A minibinder against a Comamonadaceae response regulatory domain

The binder covered a mostly helical face of its target, a response regulatory domain-containing protein from Comamonadaceae. On this face, a patch of aliphatic side chains lay between polar and charged ones. All structures and binding effects described here were computed, and none of the binders was made or assayed.

Target sequence: MTQSVPHTLKVFHADDSPLMRERVAGMLESVAMAVVGHAETPQYAIEGILALHPDVVVLDVQLDGGSGLQVLRAVRHVAPDIAFVVFSNHSDPAYRKRYLDEGAQAFLDKSTEFDQLARVVTQACPVITH

Starting binder sequence: PSFHYSSEEALSALLRLIPALPKLMMDDDDLEEMQELIKAVFSRFVARLDKDQKKKALKALEKVRKKFKKDHPKEYKKTEDFFKSLVKKLE

Predicted starting complex, target first:
Amino acid sequence: MTQSVPHTLKVFHADDSPLMRERVAGMLESVAMAVVGHAETPQYAIEGILALHPDVVVLDVQLDGGSGLQVLRAVRHVAPDIAFVVFSNHSDPAYRKRYLDEGAQAFLDKSTEFDQLARVVTQACPVITH
Amino acid sequence: PSFHYSSEEALSALLRLIPALPKLMMDDDDLEEMQELIKAVFSRFVARLDKDQKKKALKALEKVRKKFKKDHPKEYKKTEDFFKSLVKKLE
């Protein structure tokens, strides 16, 4: 454990799968991160992220009723200090490029990179040092 | 011990998105989708404002609308009804 100022990373999870939300919450909380909110739709994601101002958003490409891309665009413009880690089954190179170009910090595939999620979330929002 | 944005602060952040829409949106479908998202989120934050906060928000929205019309006159024609809908939510 580092000697930096303690700061529990606050994570918001935008994903329309209850099972995936449960798995991600279990993983992140096991490493002392807090999942402070979640949303299934783009509008609830934007509302929740602006209201809660998390450190990191774990964002699915496909949400109920719309795309995660609009969430990324809106939030990155008005709150650029919030990091985005895209976490999705829709991970072909075109999607990866699109989201990284729009300012996501990372893009992970749910089926092959699940075990990397906690590390990547940490790296997207590094521990505060002096 | 969390720091939540107040509804007023969150609404202010959302209002800052509007001037950026001409640069952020690739086409009219993207613009319409984002406008609908903004309207939905706007309604949720406005429902939490008191009367004085609504008056401040209306004043801020009018400043944004006037500047948008000046800076993006062609885009304003496509967004005028959007602005009207936001004003109506604050009245």
């Amino acid at each position: 454990m580092t000697q930096s100022v303690p700061h529990t990373l606050k994570v918001f999870h935008a994903d329309d799968s209850p099972l995936m939300r449960e798995r991600v919450a279990g993983m992140l909380e096991s490493v002392a991160m807090a999942v402070v909110g979640h949303a299934e739709t783009p509008q609830y994601a934007i509302e929740g992220i602006l209201a809660l101002h998390p450190d990191v958003v774990v964002l699915d490409v496909q949400l109920d009723g719309g795309s995660g891309l609009q969430v990324l665009r809106a939030v990155r413009h008005v709150a650029p200090d919030i990091a985005f880690v895209v976490f999705s089954n829709h991970s072909d190179p075109a999607y990866r490029k699109r989201y990284l170009d729009e300012g996501a910090q990372a893009f992970l595939d749910k089926s092959t990179e699940f075990d990397q999620l906690a590390r990547v979330v940490t790296q997207a929002c590094p521990v505060i040092t002096h | 011990p969390s720091f939540h944005y107040s509804s007023e602060e969150a609404l202010s952040a959302l209002l800052r998105l509007i001037p950026a829409l001409p640069k952020l949106m690739m086409d009219d479908d993207d613009l319409e989708e984002m406008q609908e998202l903004i309207k939905a989120v706007f309604s949720r934050f406005v429902a939490r404002l008191d009367k004085d906060q609504k008056k401040k928000a209306l004043k801020a929205l009018e400043k944004v609308r006037k500047k948008f019309k000046k800076d993006h006159p062609k885009e304003y024609k496509k967004t005028e009804d959007f602005f009207k809908s936001l004003v109506k939510k604050l009245e």

Each variant was built on the current lead, initially the starting binder, and compared with it. Target residues are labeled as such, and all others belong to the binder.

1. Tyr5Phe/Ala13Asn/Leu24Val altered the N-terminal loop and helix 1. Tyr5 had rested against target Leu50, Ala51 and His53, hydrogen-bonding to the last two, while Ala13 met target Val78 and Leu24 met target His77. Predicted affinity fell sharply. Phe5 made no lasting contact and Asn13 only grazed the surface, although Val24 still reached target His77. The missing hydroxyl, a polar group beside nonpolar residues or valine's poor fit to helices could each have contributed.

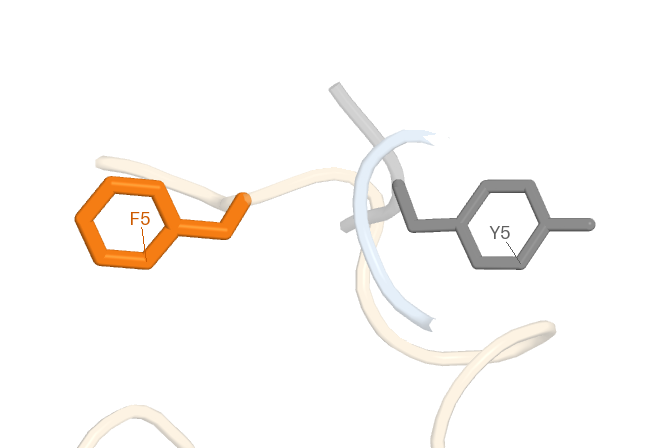
Tyr5Phe, with the old binder overlaid on the new pose, the old side chain gray and the new orange; target residues, blue elsewhere, are too distant to appear. Throughout, dashed lines are the polar contacts of just the one model drawn; a bond that most other predictions lack is treated as absent in the text.

2. In Phe3Leu/Leu14Ile/Leu37Phe, loop residue Phe3 had touched target Lys10, and Leu14 in helix 1 had skimmed target Leu50. Leu37 in helix 2 had sat among target Pro42, Gln43, Ile46 and Gln70. The variant was computed to be strongly unfavorable, and the binder could not be placed reliably. A rigid ring may have been too bulky for position 37, but that mutation was not tried alone.

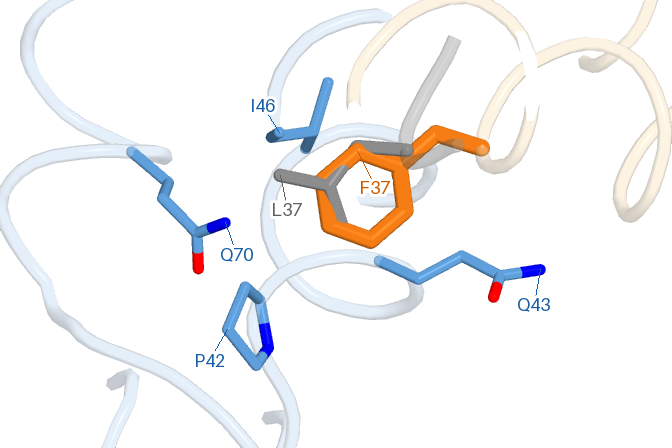
Leu37Phe with target Pro42, Gln43, Ile46 and Gln70.

3. Leu17Glu/Leu24Ile/Leu37Gln replaced three helical leucines. Leu17 had contacted target Ala74 and His77, Leu24 the same histidine, and Leu37 the site around target Ile46. A large drop in predicted affinity followed. The binder shifted, leaving Glu17 against target Leu50 and Val78, detaching positions 24 and 37, and breaking Tyr5's hydrogen bonds. Polar side chains are costly to bury and probably suited this nonpolar patch poorly.

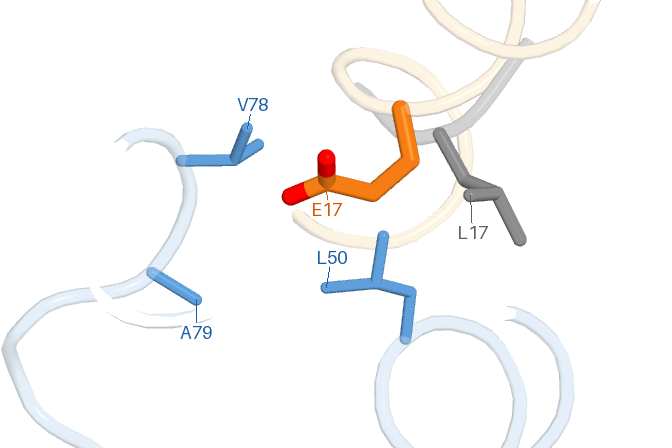
Leu17Glu with target Leu50, Val78 and Ala79, the old binder overlaid on the new pose.

4. Phe3Arg/Met34Leu/Arg44Met changed the loop residue beside target Lys10 and two positions in helix 2. Met34 had lain against target Gln70 and Ala74, while Arg44 had touched target Tyr44 and formed a salt bridge with target Glu47. Predicted affinity fell. Arg3 made only glancing contacts, Leu34 kept just target Gln70, and Met44 lay along target Gln43, Tyr44 and Glu47 without a charge pair. Any of these losses might have been responsible.

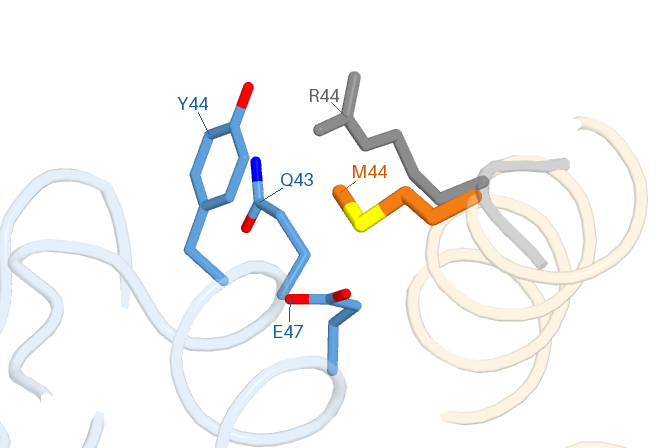
Arg44Met with target Gln43, Tyr44 and Glu47.

5. Phe3Ile/Leu24Thr/Glu33Arg replaced residues that had touched target Lys10, His77 and Gln70, respectively. This combination was computed to be highly unfavorable. Thr24 stayed against target His77, but Ile3 only brushed target His53, and Arg33 in helix 2 scarcely reached target Gly65 and Gln70. Looser packing or threonine's low helix propensity may have played a part.

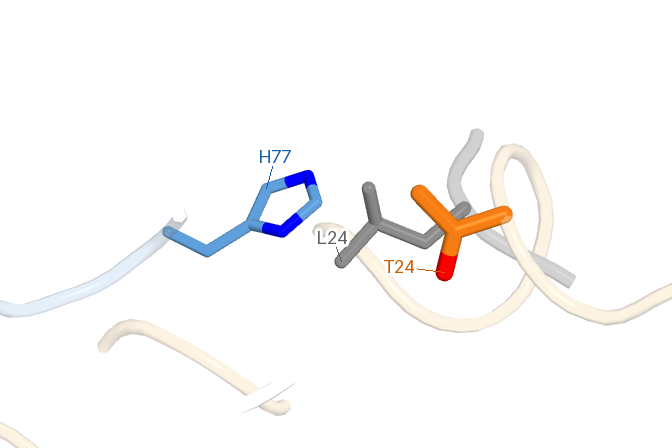
Leu24Thr beside target His77.

6. Tyr5Val removed the loop's aromatic ring from target Leu50, Ala51 and His53. Predicted affinity rose, and the variant became the current lead. Val5 kept the packing and backbone hydrogen bond with target Ala51, although the bond to target His53 disappeared and Phe45 lost contact with target Ala51. These losses did not explain the gain; possibly the β-branched valine favored an extended backbone suited to the remaining bond.

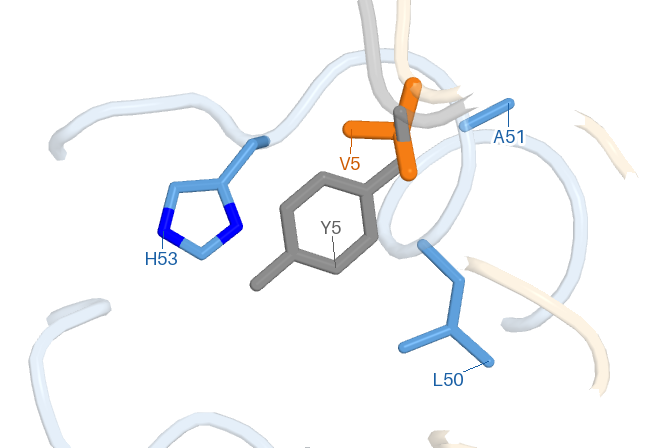
Tyr5Val with target Leu50, Ala51 and His53.

7. Leu24Ile exchanged the helix 1 leucine beside target His77 for its isomer. Predicted affinity fell steeply. Ile24 still touched the histidine, but Leu17 no longer did, and Glu33 left target Gln70. Branching next to the backbone probably disturbed how the helix sat, a reading consistent with the earlier variants carrying valine, isoleucine or threonine here.

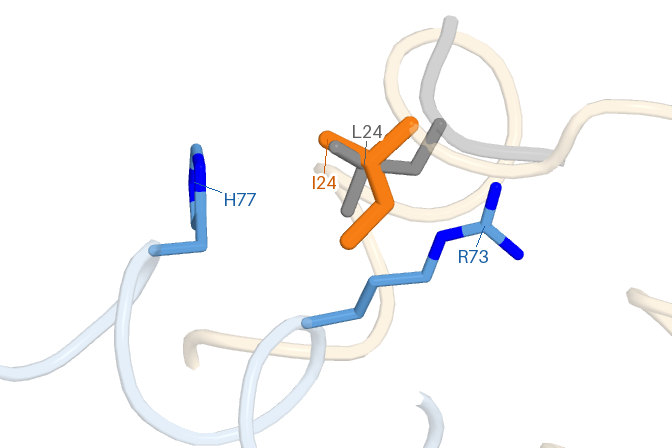
Leu24Ile with target Arg73 and His77.

8. Ser2Asn/Glu9Gln/Lys23Ala changed a loop residue and two charged residues of helix 1, none in lasting contact with the target. The set was computed to be unfavorable. The replacements were equally detached, so the contacts offered no explanation.

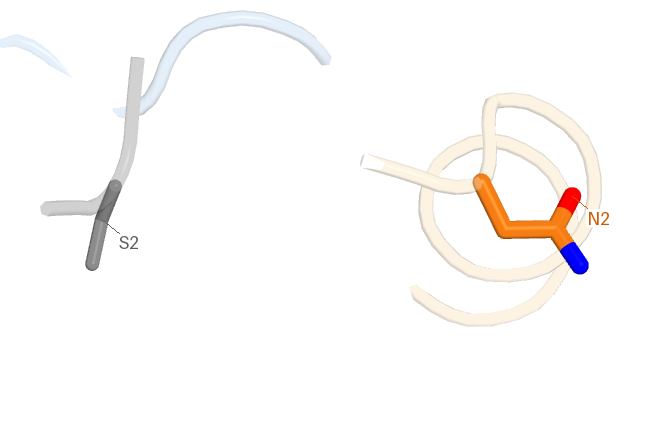
Ser2Asn, with the old binder overlaid on the new pose and no target residue near enough to draw.

9. Lys23Ala was then made alone, shortening a side chain that had no regular partner on the target. Predicted affinity fell. Ala23 found no partner either, suggesting an indirect effect, perhaps through overall charge. This mutation could have accounted for the previous variant's decline.

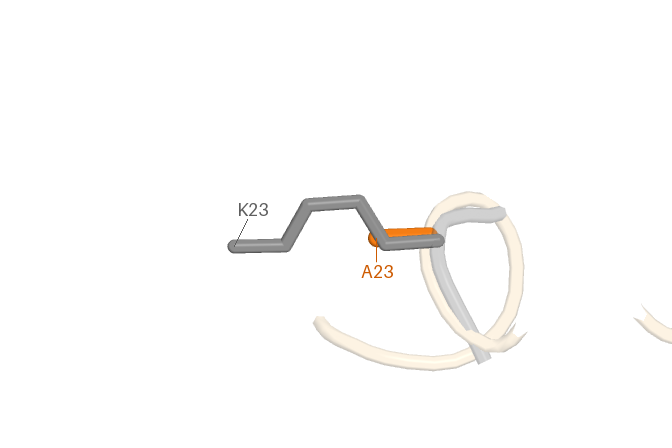
Lys23Ala, with no target residue near enough to draw.

10. Glu9Gln/Asp28Ala/Asp29Glu altered an acidic residue in helix 1 and two in the following loop, none of which had held on to the target. The variant was computed to be favorable and became the current lead, retaining Val5. Glu29 formed a salt bridge with target Arg98, Ala28 grazed target Arg73, and Gln9 grazed target Ala51 and Leu52. The binder also shifted, bringing Pro1 onto target Tyr44 and Ser2 into a backbone hydrogen bond with target His38. In exchange, Val5 and Arg16 lost their hydrogen bonds to target Ala51 and Val78, and Leu17 left target Ala74. Glutamate's longer reach plausibly helped, but no single mutation could be credited.

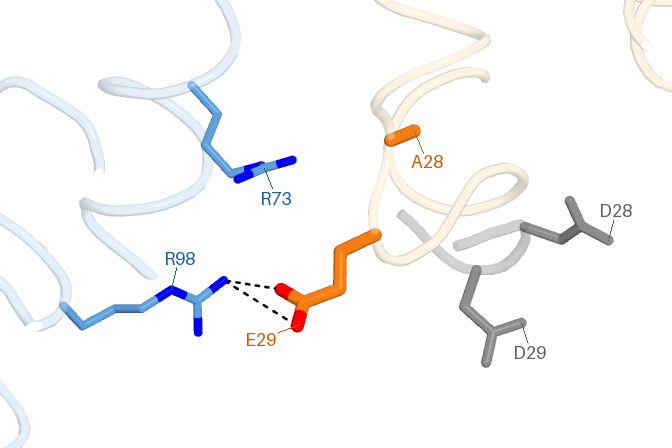
Asp29Glu and Asp28Ala with target Arg73 and Arg98, the old binder overlaid on the new pose.

11. Pro1Lys placed a flexible, charged side chain at the N-terminus, where proline had leaned on target Tyr44. Predicted affinity was essentially unchanged, and the mutation was not kept. Lys1 maintained that contact, and Ser2 gained hydrogen bonds to target His38. Lysine's methylene groups may simply have stood in for the proline ring.

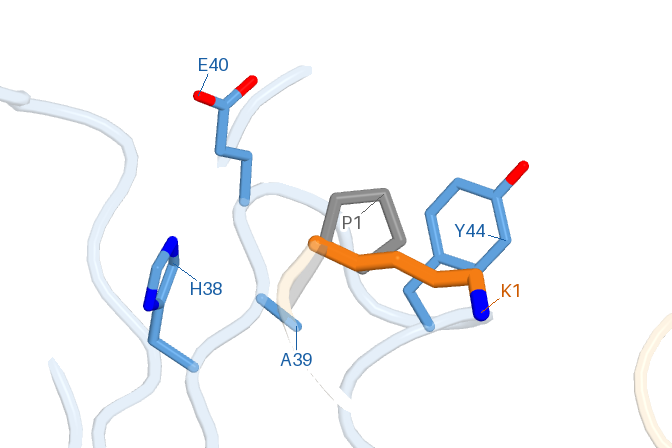
Pro1Lys with target His38, Ala39, Glu40 and Tyr44.

12. In Lys23Ala/Arg44Gly/His72Glu, Lys23 had by now come to rest on target His77, Arg44 had engaged target Tyr44 and Glu47, and loop residue His72 had no steady partner. The result was computed to be neutral, so the current lead stayed. Ala23 and Gly44 kept only faint contacts, and Phe3 left target Tyr44. New hydrogen bonds from Ser2 to target His38, and contact between Ala40 and target Gln43, may have compensated. Alternatively, Arg44's salt bridge may have contributed little.

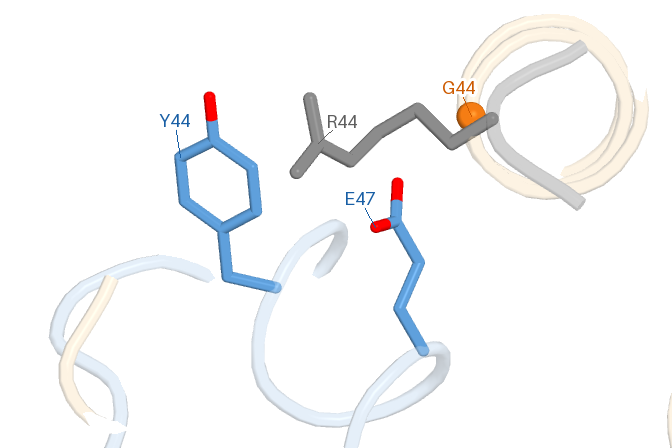
Arg44Gly with target Tyr44 and Glu47.

13. Glu29Lys/Glu33Asp/Val41Met reversed the charge paired with target Arg98, shortened the side chain hydrogen-bonded to target Gln70, and enlarged a helix 2 valine seated on target Gln43, Ile46 and Glu47. Predicted affinity fell. Lys29 lost the salt bridge and lay near the like charge of target Arg73, while Asp33 disengaged. Met41 reached target Leu50, which Phe45 no longer touched, and Leu37 lost target Pro42. Charge repulsion and crowding were both plausible causes.

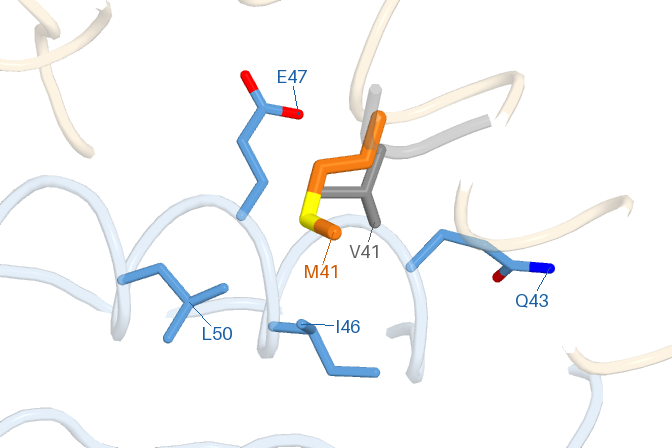
Val41Met with target Gln43, Ile46, Glu47 and Leu50.

14. Glu33Asp alone took one methylene from the residue bonded to target Gln70. Predicted affinity held level, and Glu33 was retained. Asp33 hardly reached the glutamine, while Ala40 gained contact with target Gln43. The hydrogen bond thus appeared dispensable, pointing to position 29 or 41 in the preceding decline.

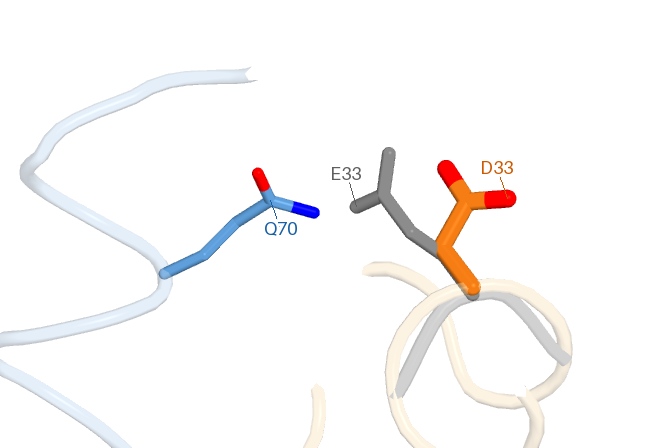
Glu33Asp beside target Gln70.

15. Val5Pro/Glu33Asn/Met34Tyr replaced residues that had contacted target Ala51, Gln70 and Ala74, respectively. It was computed to be severely unfavorable, and no dependable binding pose emerged. Proline may have distorted the loop, or tyrosine may have crowded the target helix, but there were no reliable contacts to distinguish these possibilities.

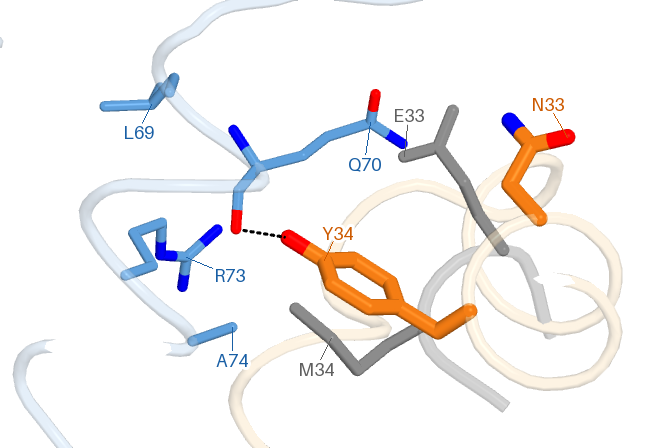
Met34Tyr and Glu33Asn with target Leu69, Gln70, Arg73 and Ala74.

16. Arg48Lys kept the positive charge of a helix 2 residue that had formed a salt bridge with target Glu47. Predicted affinity barely moved, leaving the current lead in place. Lys48 made no persistent contact, and Ala40 met target Gln43. The bridge was probably expendable because Arg44 also paired with that glutamate.

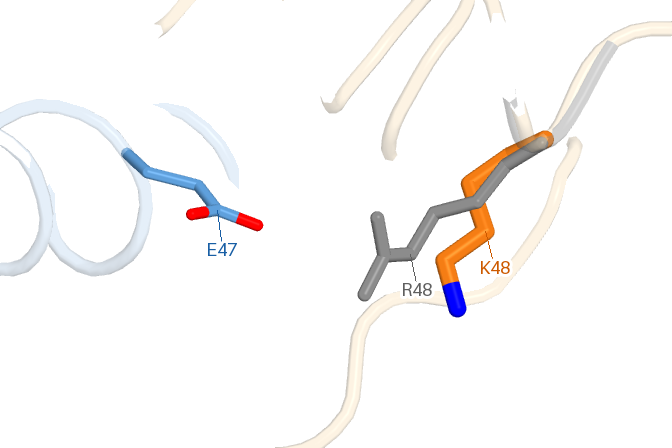
Arg48Lys with target Glu47.

17. Ser2Tyr enlarged the loop residue that had lain against target His38 and bonded to its backbone. The mutation was computed to be neutral and was not carried forward. Tyr2 rested on target His38 and Glu40 without the backbone bond, and Ala40 again touched target Gln43. Added packing may have balanced the lost bond.

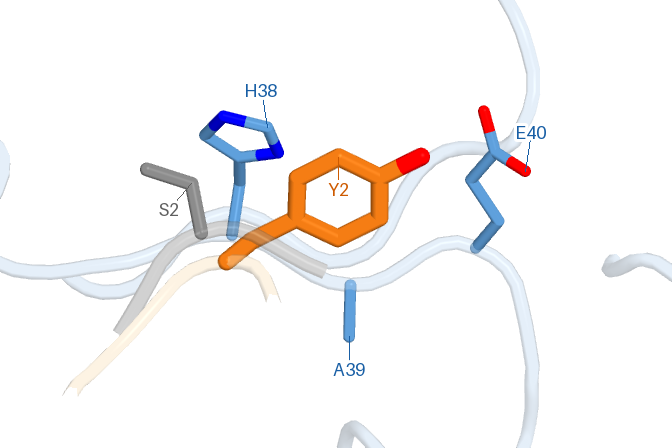
Ser2Tyr with target His38, Ala39 and Glu40.

18. Pro19Ala/Met34Gln/Ser85Lys changed the methionine on target Ala74, along with residues in helices 1 and 4 that had no lasting target contact. Predicted affinity stayed about the same, and the current lead was kept. None of the new residues engaged the target, and Glu33 lost its bond to target Gln70. Met34's contact seemed to matter little in this pose, unless another mutation, such as removing the helical proline, offset its loss.

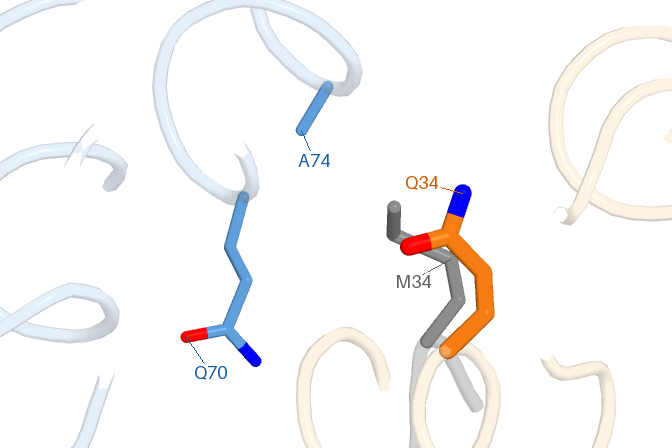
Met34Gln with target Gln70 and Ala74.

The best design was variant 10, which carried Tyr5Val/Glu9Gln/Asp28Ala/Asp29Glu. Its predicted affinity was far above that of the starting binder, and its interface was modelled with confidence.

Final binder sequence: PSFHVSSEQALSALLRLIPALPKLMMDAEDLEEMQELIKAVFSRFVARLDKDQKKKALKALEKVRKKFKKDHPKEYKKTEDFFKSLVKKLE

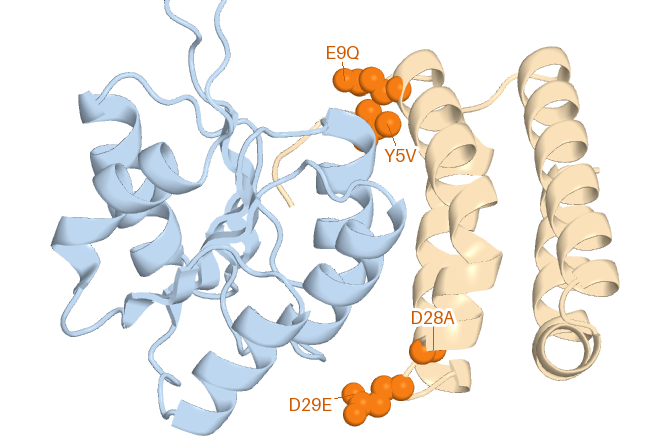
The final complex, with the target pale blue, the binder pale orange and side chains that differ from the start as orange spheres.

Overall, the predictions favored a nonpolar center formed by two helices. Helix 1 placed Ala13 on target Leu50, Leu17 and Ala20 on target Val78, and Leu24 on target His77. Helix 2 placed Leu37 on target Pro42, Gln43 and Gln70, with Val41 and Phe45 covering target Ile46, Glu47, Leu50 and Ala51. Leucine at position 24 had the clearest support, since even its isomer was computed to be strongly unfavorable. The case for leucines at 17 and 37 and a compact side chain at 41 rested on combined mutations.

Around that center, the predictions favored valine over tyrosine at position 5 and, less certainly, glutamate at 29 facing target Arg98. The aromatic Phe3 ended up against target Phe12, Tyr44, Glu47, Gly48 and Leu52, though it was never varied in that pose. Positions 1, 2, 33 and 48 each tolerated a single mutation without predicted gain. The predictions argued chiefly against β-branched residues at 24. On evidence from combinations only, they also argued against polar residues at 13, 17 and 37, aromatic rings at 34 and 37, a longer side chain at 41, positive charge at 29 and proline at 5.